# Designing a minibinder against a Roseobacteraceae PAS domain

The binder covers a surface where a helix of the target lies beside several strands, forming a largely hydrophobic patch bordered by polar and charged residues. The target is a PAS domain-containing protein from Roseobacteraceae, and the binder has 64 residues.

Target sequence: MIENTDLIEMRDLGFPAPERAAAMMSCTRDCVKLLSPEGLITYMSHNGRCAMEIDDLGAIVGRRWSEVWPSESTPLIEGAVTAACDGKMAHFIAECPTARQRLARWDVTVIGIAGQDGRLDEIMAVSRETLDPCRPLTIT

Starting binder: DEFDELIRQNSKDELVSMFEEKYEAAMNGSGSSIEAALFGALLYSRMYYDPEVLERIQSIIRSN

Predicted complex (target, then binder):
Amino acid sequence: MIENTDLIEMRDLGFPAPERAAAMMSCTRDCVKLLSPEGLITYMSHNGRCAMEIDDLGAIVGRRWSEVWPSESTPLIEGAVTAACDGKMAHFIAECPTARQRLARWDVTVIGIAGQDGRLDEIMAVSRETLDPCRPLTIT
Amino acid sequence: DEFDELIRQNSKDELVSMFEEKYEAAMNGSGSSIEAALFGALLYSRMYYDPEVLERIQSIIRSN
Repeated sequence: MIENTDLIEMRDLGFPAPERAAAMMSCTRDCVKLLSPEGLITYMSHNGRCAMEIDDLGAIVGRRWSEVWPSESTPLIEGAVTAACDGKMAHFIAECPTARQRLARWDVTVIGIAGQDGRLDEIMAVSRETLDPCRPLTIT
Repeated sequence: DEFDELIRQNSKDELVSMFEEKYEAAMNGSGSSIEAALFGALLYSRMYYDPEVLERIQSIIRSN
């Protein structure tokens, strides 16, 4: 009787349709983050927490996503959030240490999540560790 | 992982259609907006160098 960690946590947090969301998160090793339109972290997937070496969801929820990154990356992160708020998609590759200070490079995609009325409800960022060269922000 | 296998086993048209189906289900309340967004983001992240796929993803999102 093994339950999906994301399912348990998303249910407890009151996310809609947590079964579908958690099932999709289980299909990827990518770190999946949900952000408020202002750029605050509202959720991080189990696989994402493992990749970032974060032990406790409560330590990360409520933090500004740009504050997780080195300060020189603030324009990059804020540019991606702004693009998602404008209905665009963003991609970049940049370095960010894990919670245990291991330097890692992340391939990151950012997309806005529209609600049923078409308004922006939240932002999603997916990331995976990569050896590919860093790339500047690309907005589509 | 399972999503990367899905990418390898399906054509661009099939993948975009899968995204469109999930997105439409989310918009009409029969699906999940988080599921649809995650599918779209993963597809974008694997294919960001293909402008046709990116344009189709964006077109689906903006169609509403």

Nothing here is measured in a laboratory: structures and outcomes alike are computed. Each variant is built from and compared with the reference, the best design up to that point.

1. Should Y44K be adopted, the target is predicted to be held more weakly. Binder Tyr44, in helix 3, lies against target Met89, Thr109 and Thr140 and hydrogen-bonds to Thr140. Lysine keeps the hydrogen bond but no longer packs against Thr140, suggesting that the broad ring matters. Tyrosine stays.

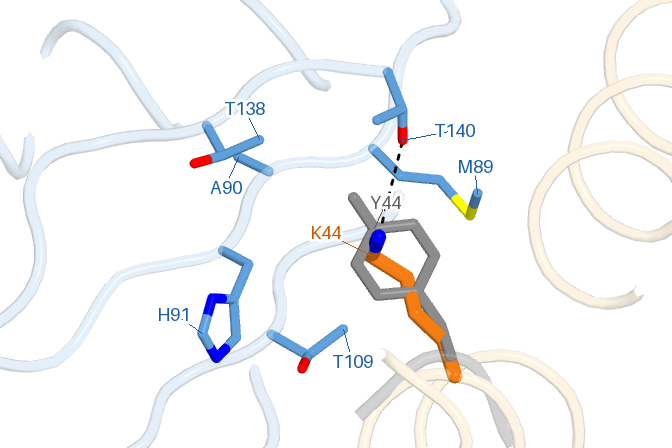
Y44K beside target Met89, Thr109 and Thr140, with the old side chain gray, the new one orange and target residues blue. Dashes in these pictures mark polar contacts in a single prediction; a bond that most other predictions lack is treated as absent in the text.

2. The S32N variant is predicted to bind better than the reference. In the loop before helix 3, binder Ser32 rests against target Arg20. Asparagine preserves that contact, and its longer reach adds a hydrogen bond to the backbone of target Ala17, probably anchoring the loop. S32N is carried forward.

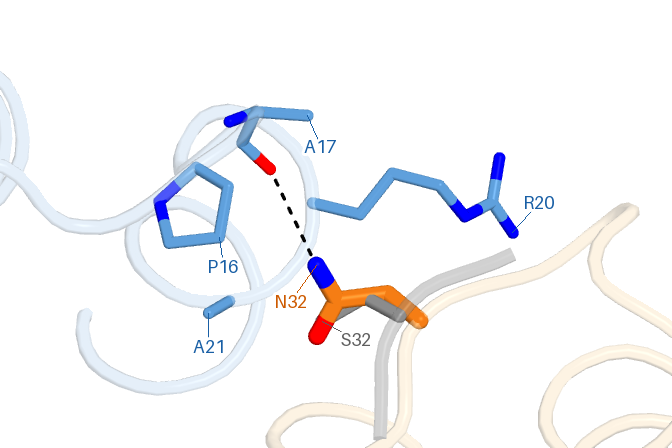
S32N with target Ala17 and Arg20.

3. The binder is changed by L42H, and a large impairment of binding is predicted. Binder Leu42, in helix 3, packs against target Thr28 and Asp30. Histidine hydrogen-bonds to Thr28, but binder Phe3 loses its hold on target Met24 and Cys27. The rigid polar ring may disturb neighboring packing, and leucine is retained.

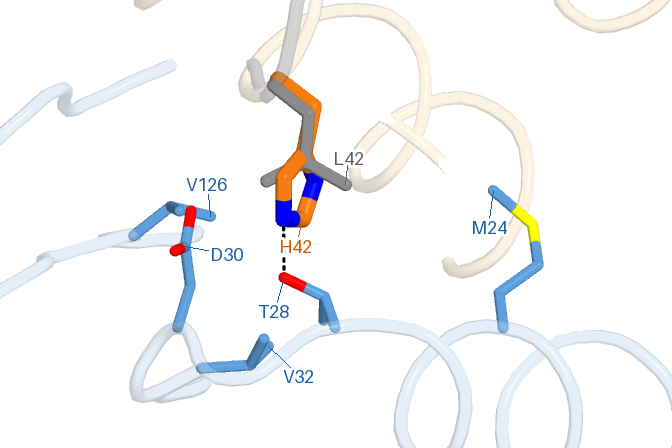
L42H with target Thr28, Asp30 and Val126.

4. In predicted binding, the F3Y variant falls far below the reference. Binder Phe3, in helix 1, sits against target Met24 and shares a backbone hydrogen bond with target Cys27. With tyrosine, no reliable bound arrangement emerges. The added hydroxyl may suit this nonpolar contact poorly, and the change is dropped.

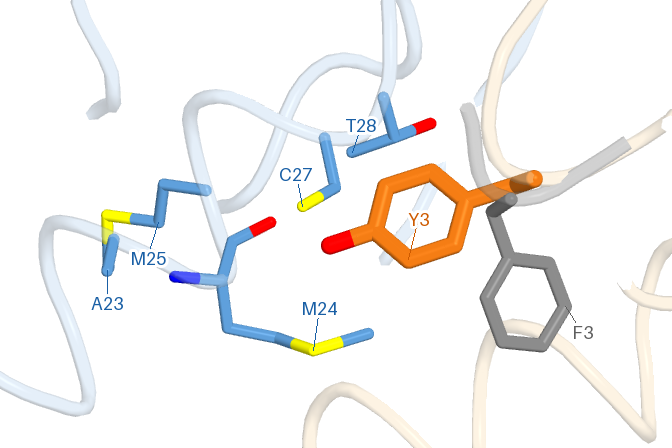
F3Y overlaid on the reference pose, with target Met24 and Cys27.

5. Should L42A, R46W and I61Y be adopted together, the predicted hold on the target becomes much weaker. They shorten binder Leu42, remove the salt bridge from binder Arg46 to target Asp30, and enlarge binder Ile61, which meets target Met89 and Ile111 from helix 4. The variant cannot be placed confidently, and no single change can be blamed. None is kept.

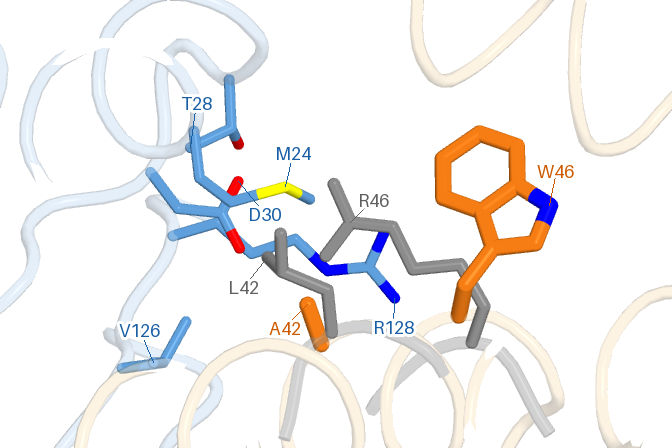
R46W and L42A overlaid on the reference pose, with target Thr28, Asp30 and Arg128.

6. The E2Q variant is expected to bind about as well as the reference. Glutamate and glutamine at this helix 1 position both touch target Cys27 and hydrogen-bond to it backbone to backbone, which needs no side-chain charge. The reference is unchanged.

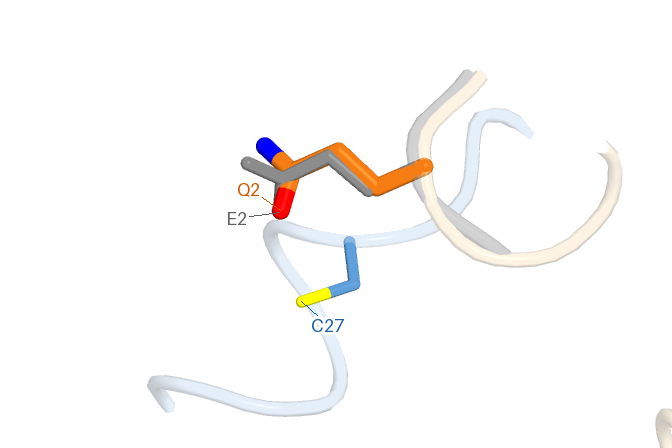
E2Q with target Cys27.

7. With E35D, what follows for predicted binding is impairment. Binder Glu35, in helix 3, lies against target Arg20 and Met24 and forms a salt bridge with Arg20. Aspartate has the same charge but is one carbon shorter, and it loses both the bridge and the Met24 contact. Reach appears to matter, and glutamate remains.

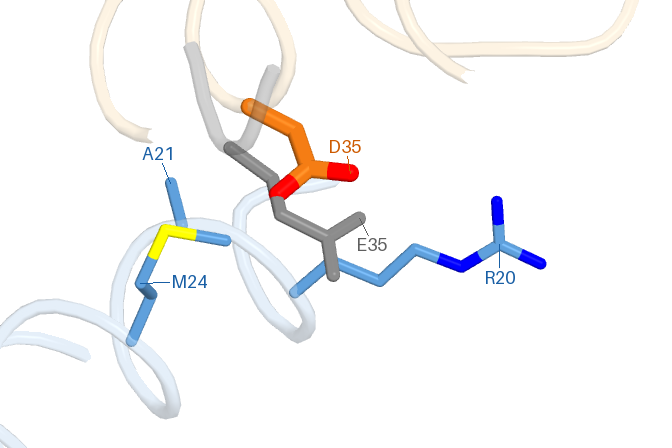
E35D with target Arg20 and Met24.

8. The variant combining F3Y, E35Q and A41T greatly underperforms the reference in predicted binding. Binder Tyr3 loses the backbone bond to target Cys27, and binder Gln35 cannot form the salt bridge. In helix 3, binder Thr41 adds target Thr109 and Ile111 to alanine's contact with Val126. F3Y alone is already very damaging, so the other changes cannot be judged. All are discarded.

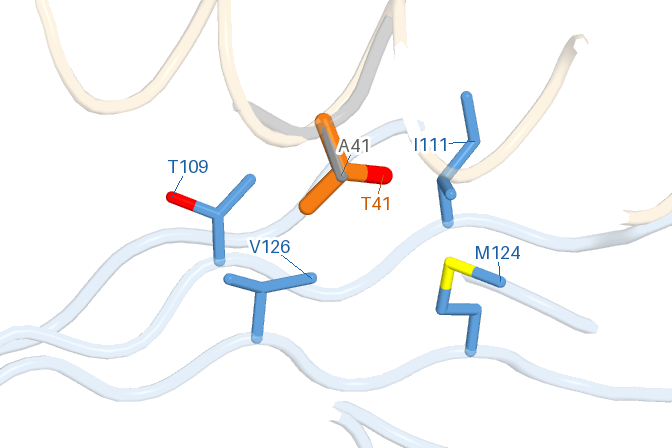
A41T with target Thr109, Ile111 and Val126.

9. Should R46W be adopted alone, the target is predicted to be held about equally tightly. Binder Arg46, in helix 3, pairs with target Asp30 but also lies near the like charge of target Arg128. Tryptophan only grazes Arg128, so losing attraction and repulsion together may roughly cancel. This points toward L42A or I61Y as the trouble in variant 5. Arginine stays.

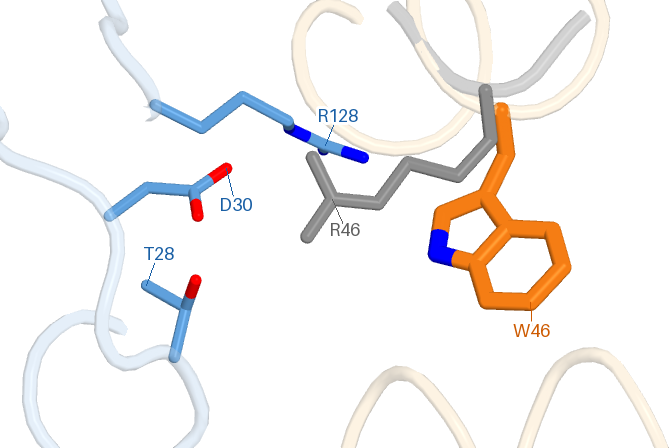
R46W with target Asp30 and Arg128.

10. The variant with S45G and Y48I is a better predicted binder than the reference. Binder position 45, in helix 3, hardly touches the target as either residue. In the following loop, isoleucine keeps tyrosine's contact with target His91 but leaves target Arg135. Binder Leu38 and Leu42 now reach target Val126, so smaller side chains may let the helix settle closer. Both changes are carried forward, their contributions unresolved.

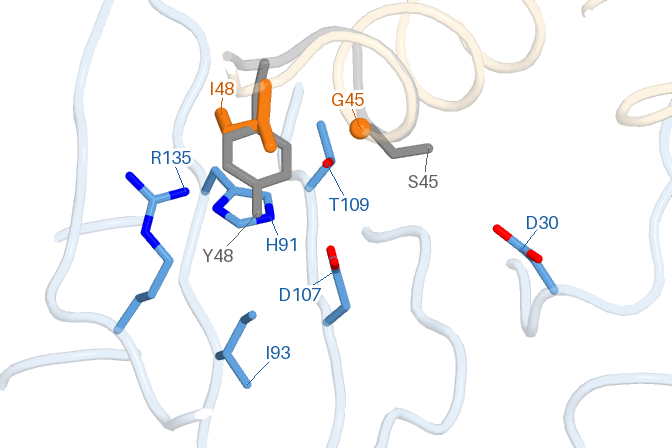
Y48I and S45G with target Asp30, His91, Thr109 and Arg135.

11. The binder is changed by E2Q, Y49E and Q58A, and enhanced binding is predicted. Binder Gln2 keeps its contacts with target Cys27. Binder loop residue Glu49 forms a salt bridge with target Arg135, against which tyrosine only packed. In helix 4, binder Ala58 still touches target Thr140 but gives up a hydrogen bond to the backbone of target Gly87. The salt bridge is a plausible cause, though it is not tested alone. All three changes enter the reference.

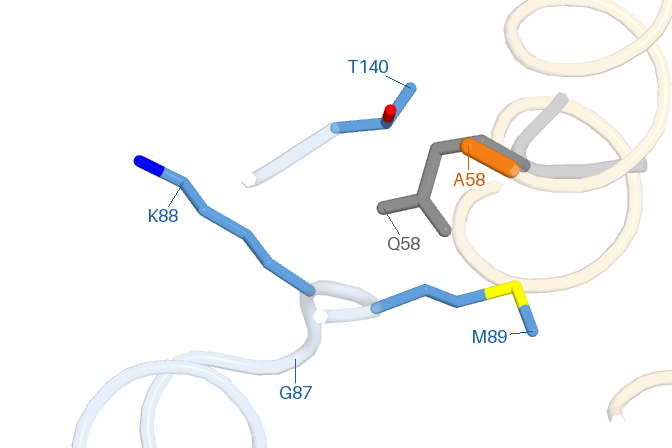
Q58A with target Gly87 and Thr140.

12. Predicted binding of the variant with G40L, E55N and I57Y is far poorer than that of the reference. Where glycine in helix 3 scarcely meets target Met89, binder Leu40 presses against Met89 and Ile111. In helix 4, binder Tyr57 loses isoleucine's contact with Met89, and binder Asn55 has no stable partner. The binder shifts on the target, perhaps pushed by the added bulk, and the set is rejected.

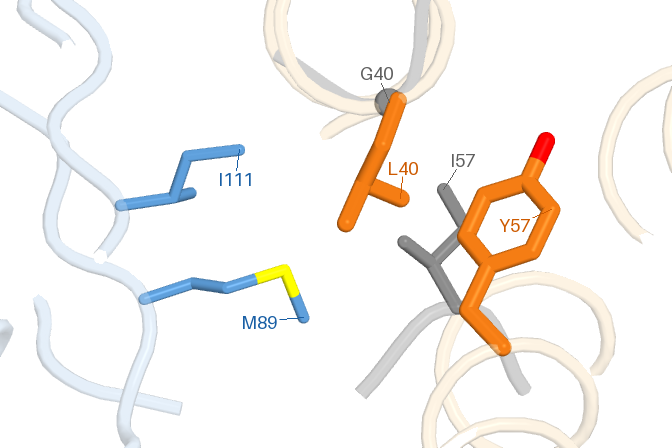
G40L and I57Y with target Met89 and Ile111.

13. Should I34L be adopted, a weaker hold on the target is expected. Binder Ile34, early in helix 3, nestles against target Phe15, Ala21 and Leu34. Leucine is equally large but branches differently and misses Phe15. Shape seems to count as well as hydrophobicity, so isoleucine stays.

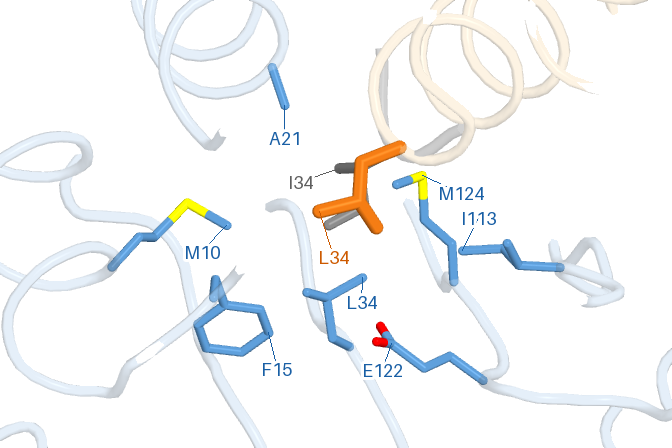
I34L with target Phe15, Ala21 and Leu34.

14. The E55M variant is a worse predicted binder than the reference. Either residue at binder position 55 only brushes target Thr140, so direct contacts do not explain the result. Some packing is lost elsewhere, including that of binder Ala37 against target Ile111. The change is not kept.

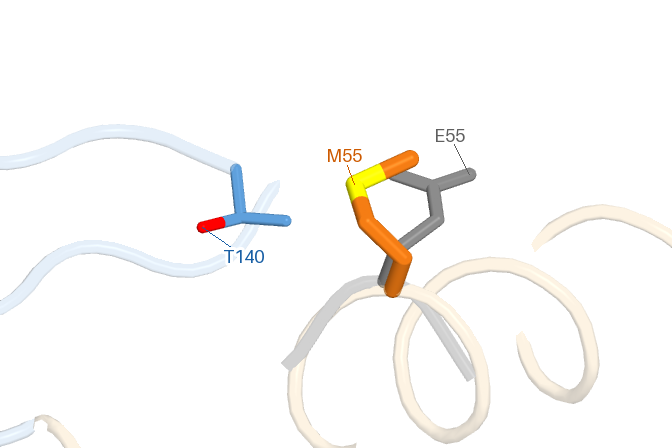
E55M with target Thr140.

15. With E35I, a severe impairment of binding is predicted. Isoleucine still touches target Arg20 and Met24 but cannot form the salt bridge, and neighboring binder Ile34 loses target Ala21. Taken with E35D, this suggests that the position needs both length and negative charge. Glutamate is retained.

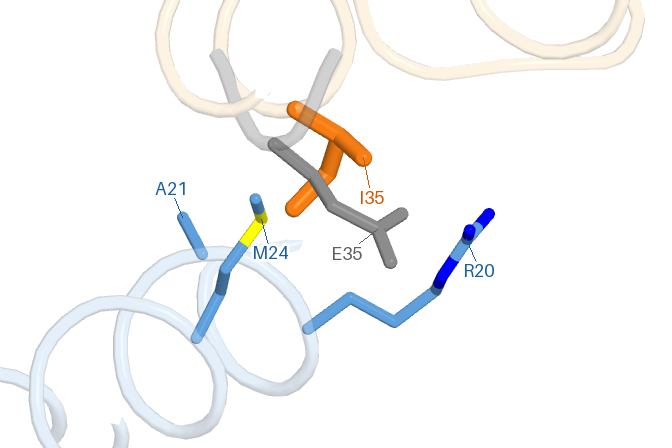
E35I with target Arg20 and Met24.

16. The variant with N32S, Y44F and I61V trails the reference widely in predicted binding. Binder Ser32 loses the hydrogen bond to target Ala17, binder Phe44 loses the one to target Thr140 along with the His91 contact, and binder Val61 no longer reaches target Met89. N32S reverses an earlier gain, but the losses cannot be apportioned. The reference stands.

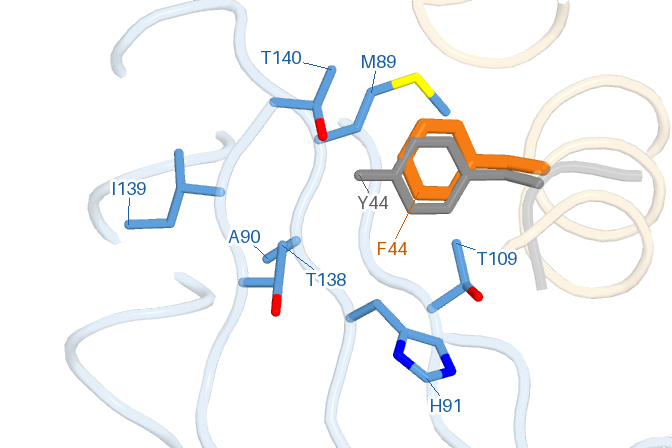
Y44F with target Met89, His91, Thr109 and Thr140.

17. Should S33T, Y44Q and E55Q be adopted, the target is expected to be held far more weakly. Binder positions 33 and 55 make marginal contact at most, before or after. Binder Gln44 keeps target Met89 and Thr109 but loses His91 and Thr140. Given Y44K, removal of the ring is the likeliest cause, though it is not isolated. None is adopted.

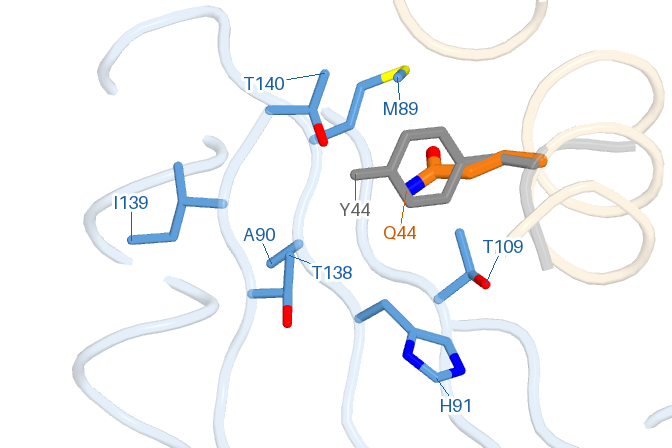
Y44Q with target Met89, His91, Thr109 and Thr140.

18. The variant with A41M, L42W and R46E is predicted to bind much worse than the reference. Binder Met41 spreads across the target strands, reaching Ile111 and Met124, while binder Trp42 and Glu46 lose steady contact and binder Asp1 leaves target Thr28 and Arg29. Bulk may prop the helix away, and Glu46 could be repelled by target Asp30. These changes are discarded.

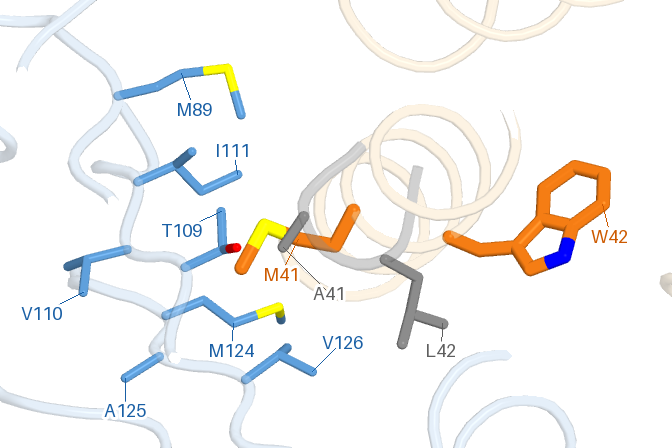
A41M and L42W with target Thr109, Ile111, Met124 and Val126.

The best design is variant 11, carrying E2Q, S32N, S45G, Y48I, Y49E and Q58A. Its interface is modelled with confidence, and its predicted binding is far better than that of the start.

Final binder: DQFDELIRQNSKDELVSMFEEKYEAAMNGSGNSIEAALFGALLYGRMIEDPEVLERIASIIRSN

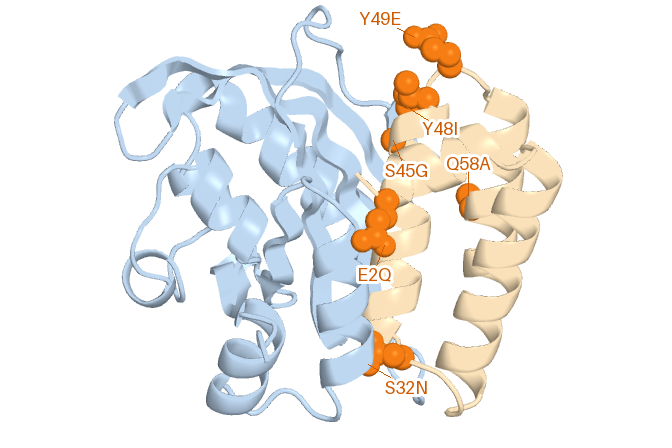
The final complex, with the target pale blue, the binder pale orange and side chains that differ from the start as orange spheres.

For this target, the predictions favor a closely fitted hydrophobic face on binder helix 3. Ile34, Ala37, Leu38, Ala41 and Leu42 cover the target from Phe15 and Met24 to Met124 and Val126, although Ala37 and Leu38 are never varied. Binder Phe3 supplies a nonpolar ring against target Met24, binder Tyr44 a ring and hydroxyl at target Thr140, and binder Ile57 and Ile61 aliphatic packing against target Met89.

At the rim, the predictions favor polar side chains with enough reach: binder Asn32 to the backbone of target Ala17, binder Glu35 to target Arg20 and, less certainly, binder Glu49 to target Arg135. Smaller residues at binder positions 45 and 48 help as a pair, while positions 2 and 46 tolerate the single changes tried.

They disfavor polar rings at binder positions 3 and 42, leucine at 34, a shorter or uncharged residue at 35, replacement of Tyr44, and methionine at 55. Extra bulk at positions 40 and 41 also looks risky, though it is tested only in combination.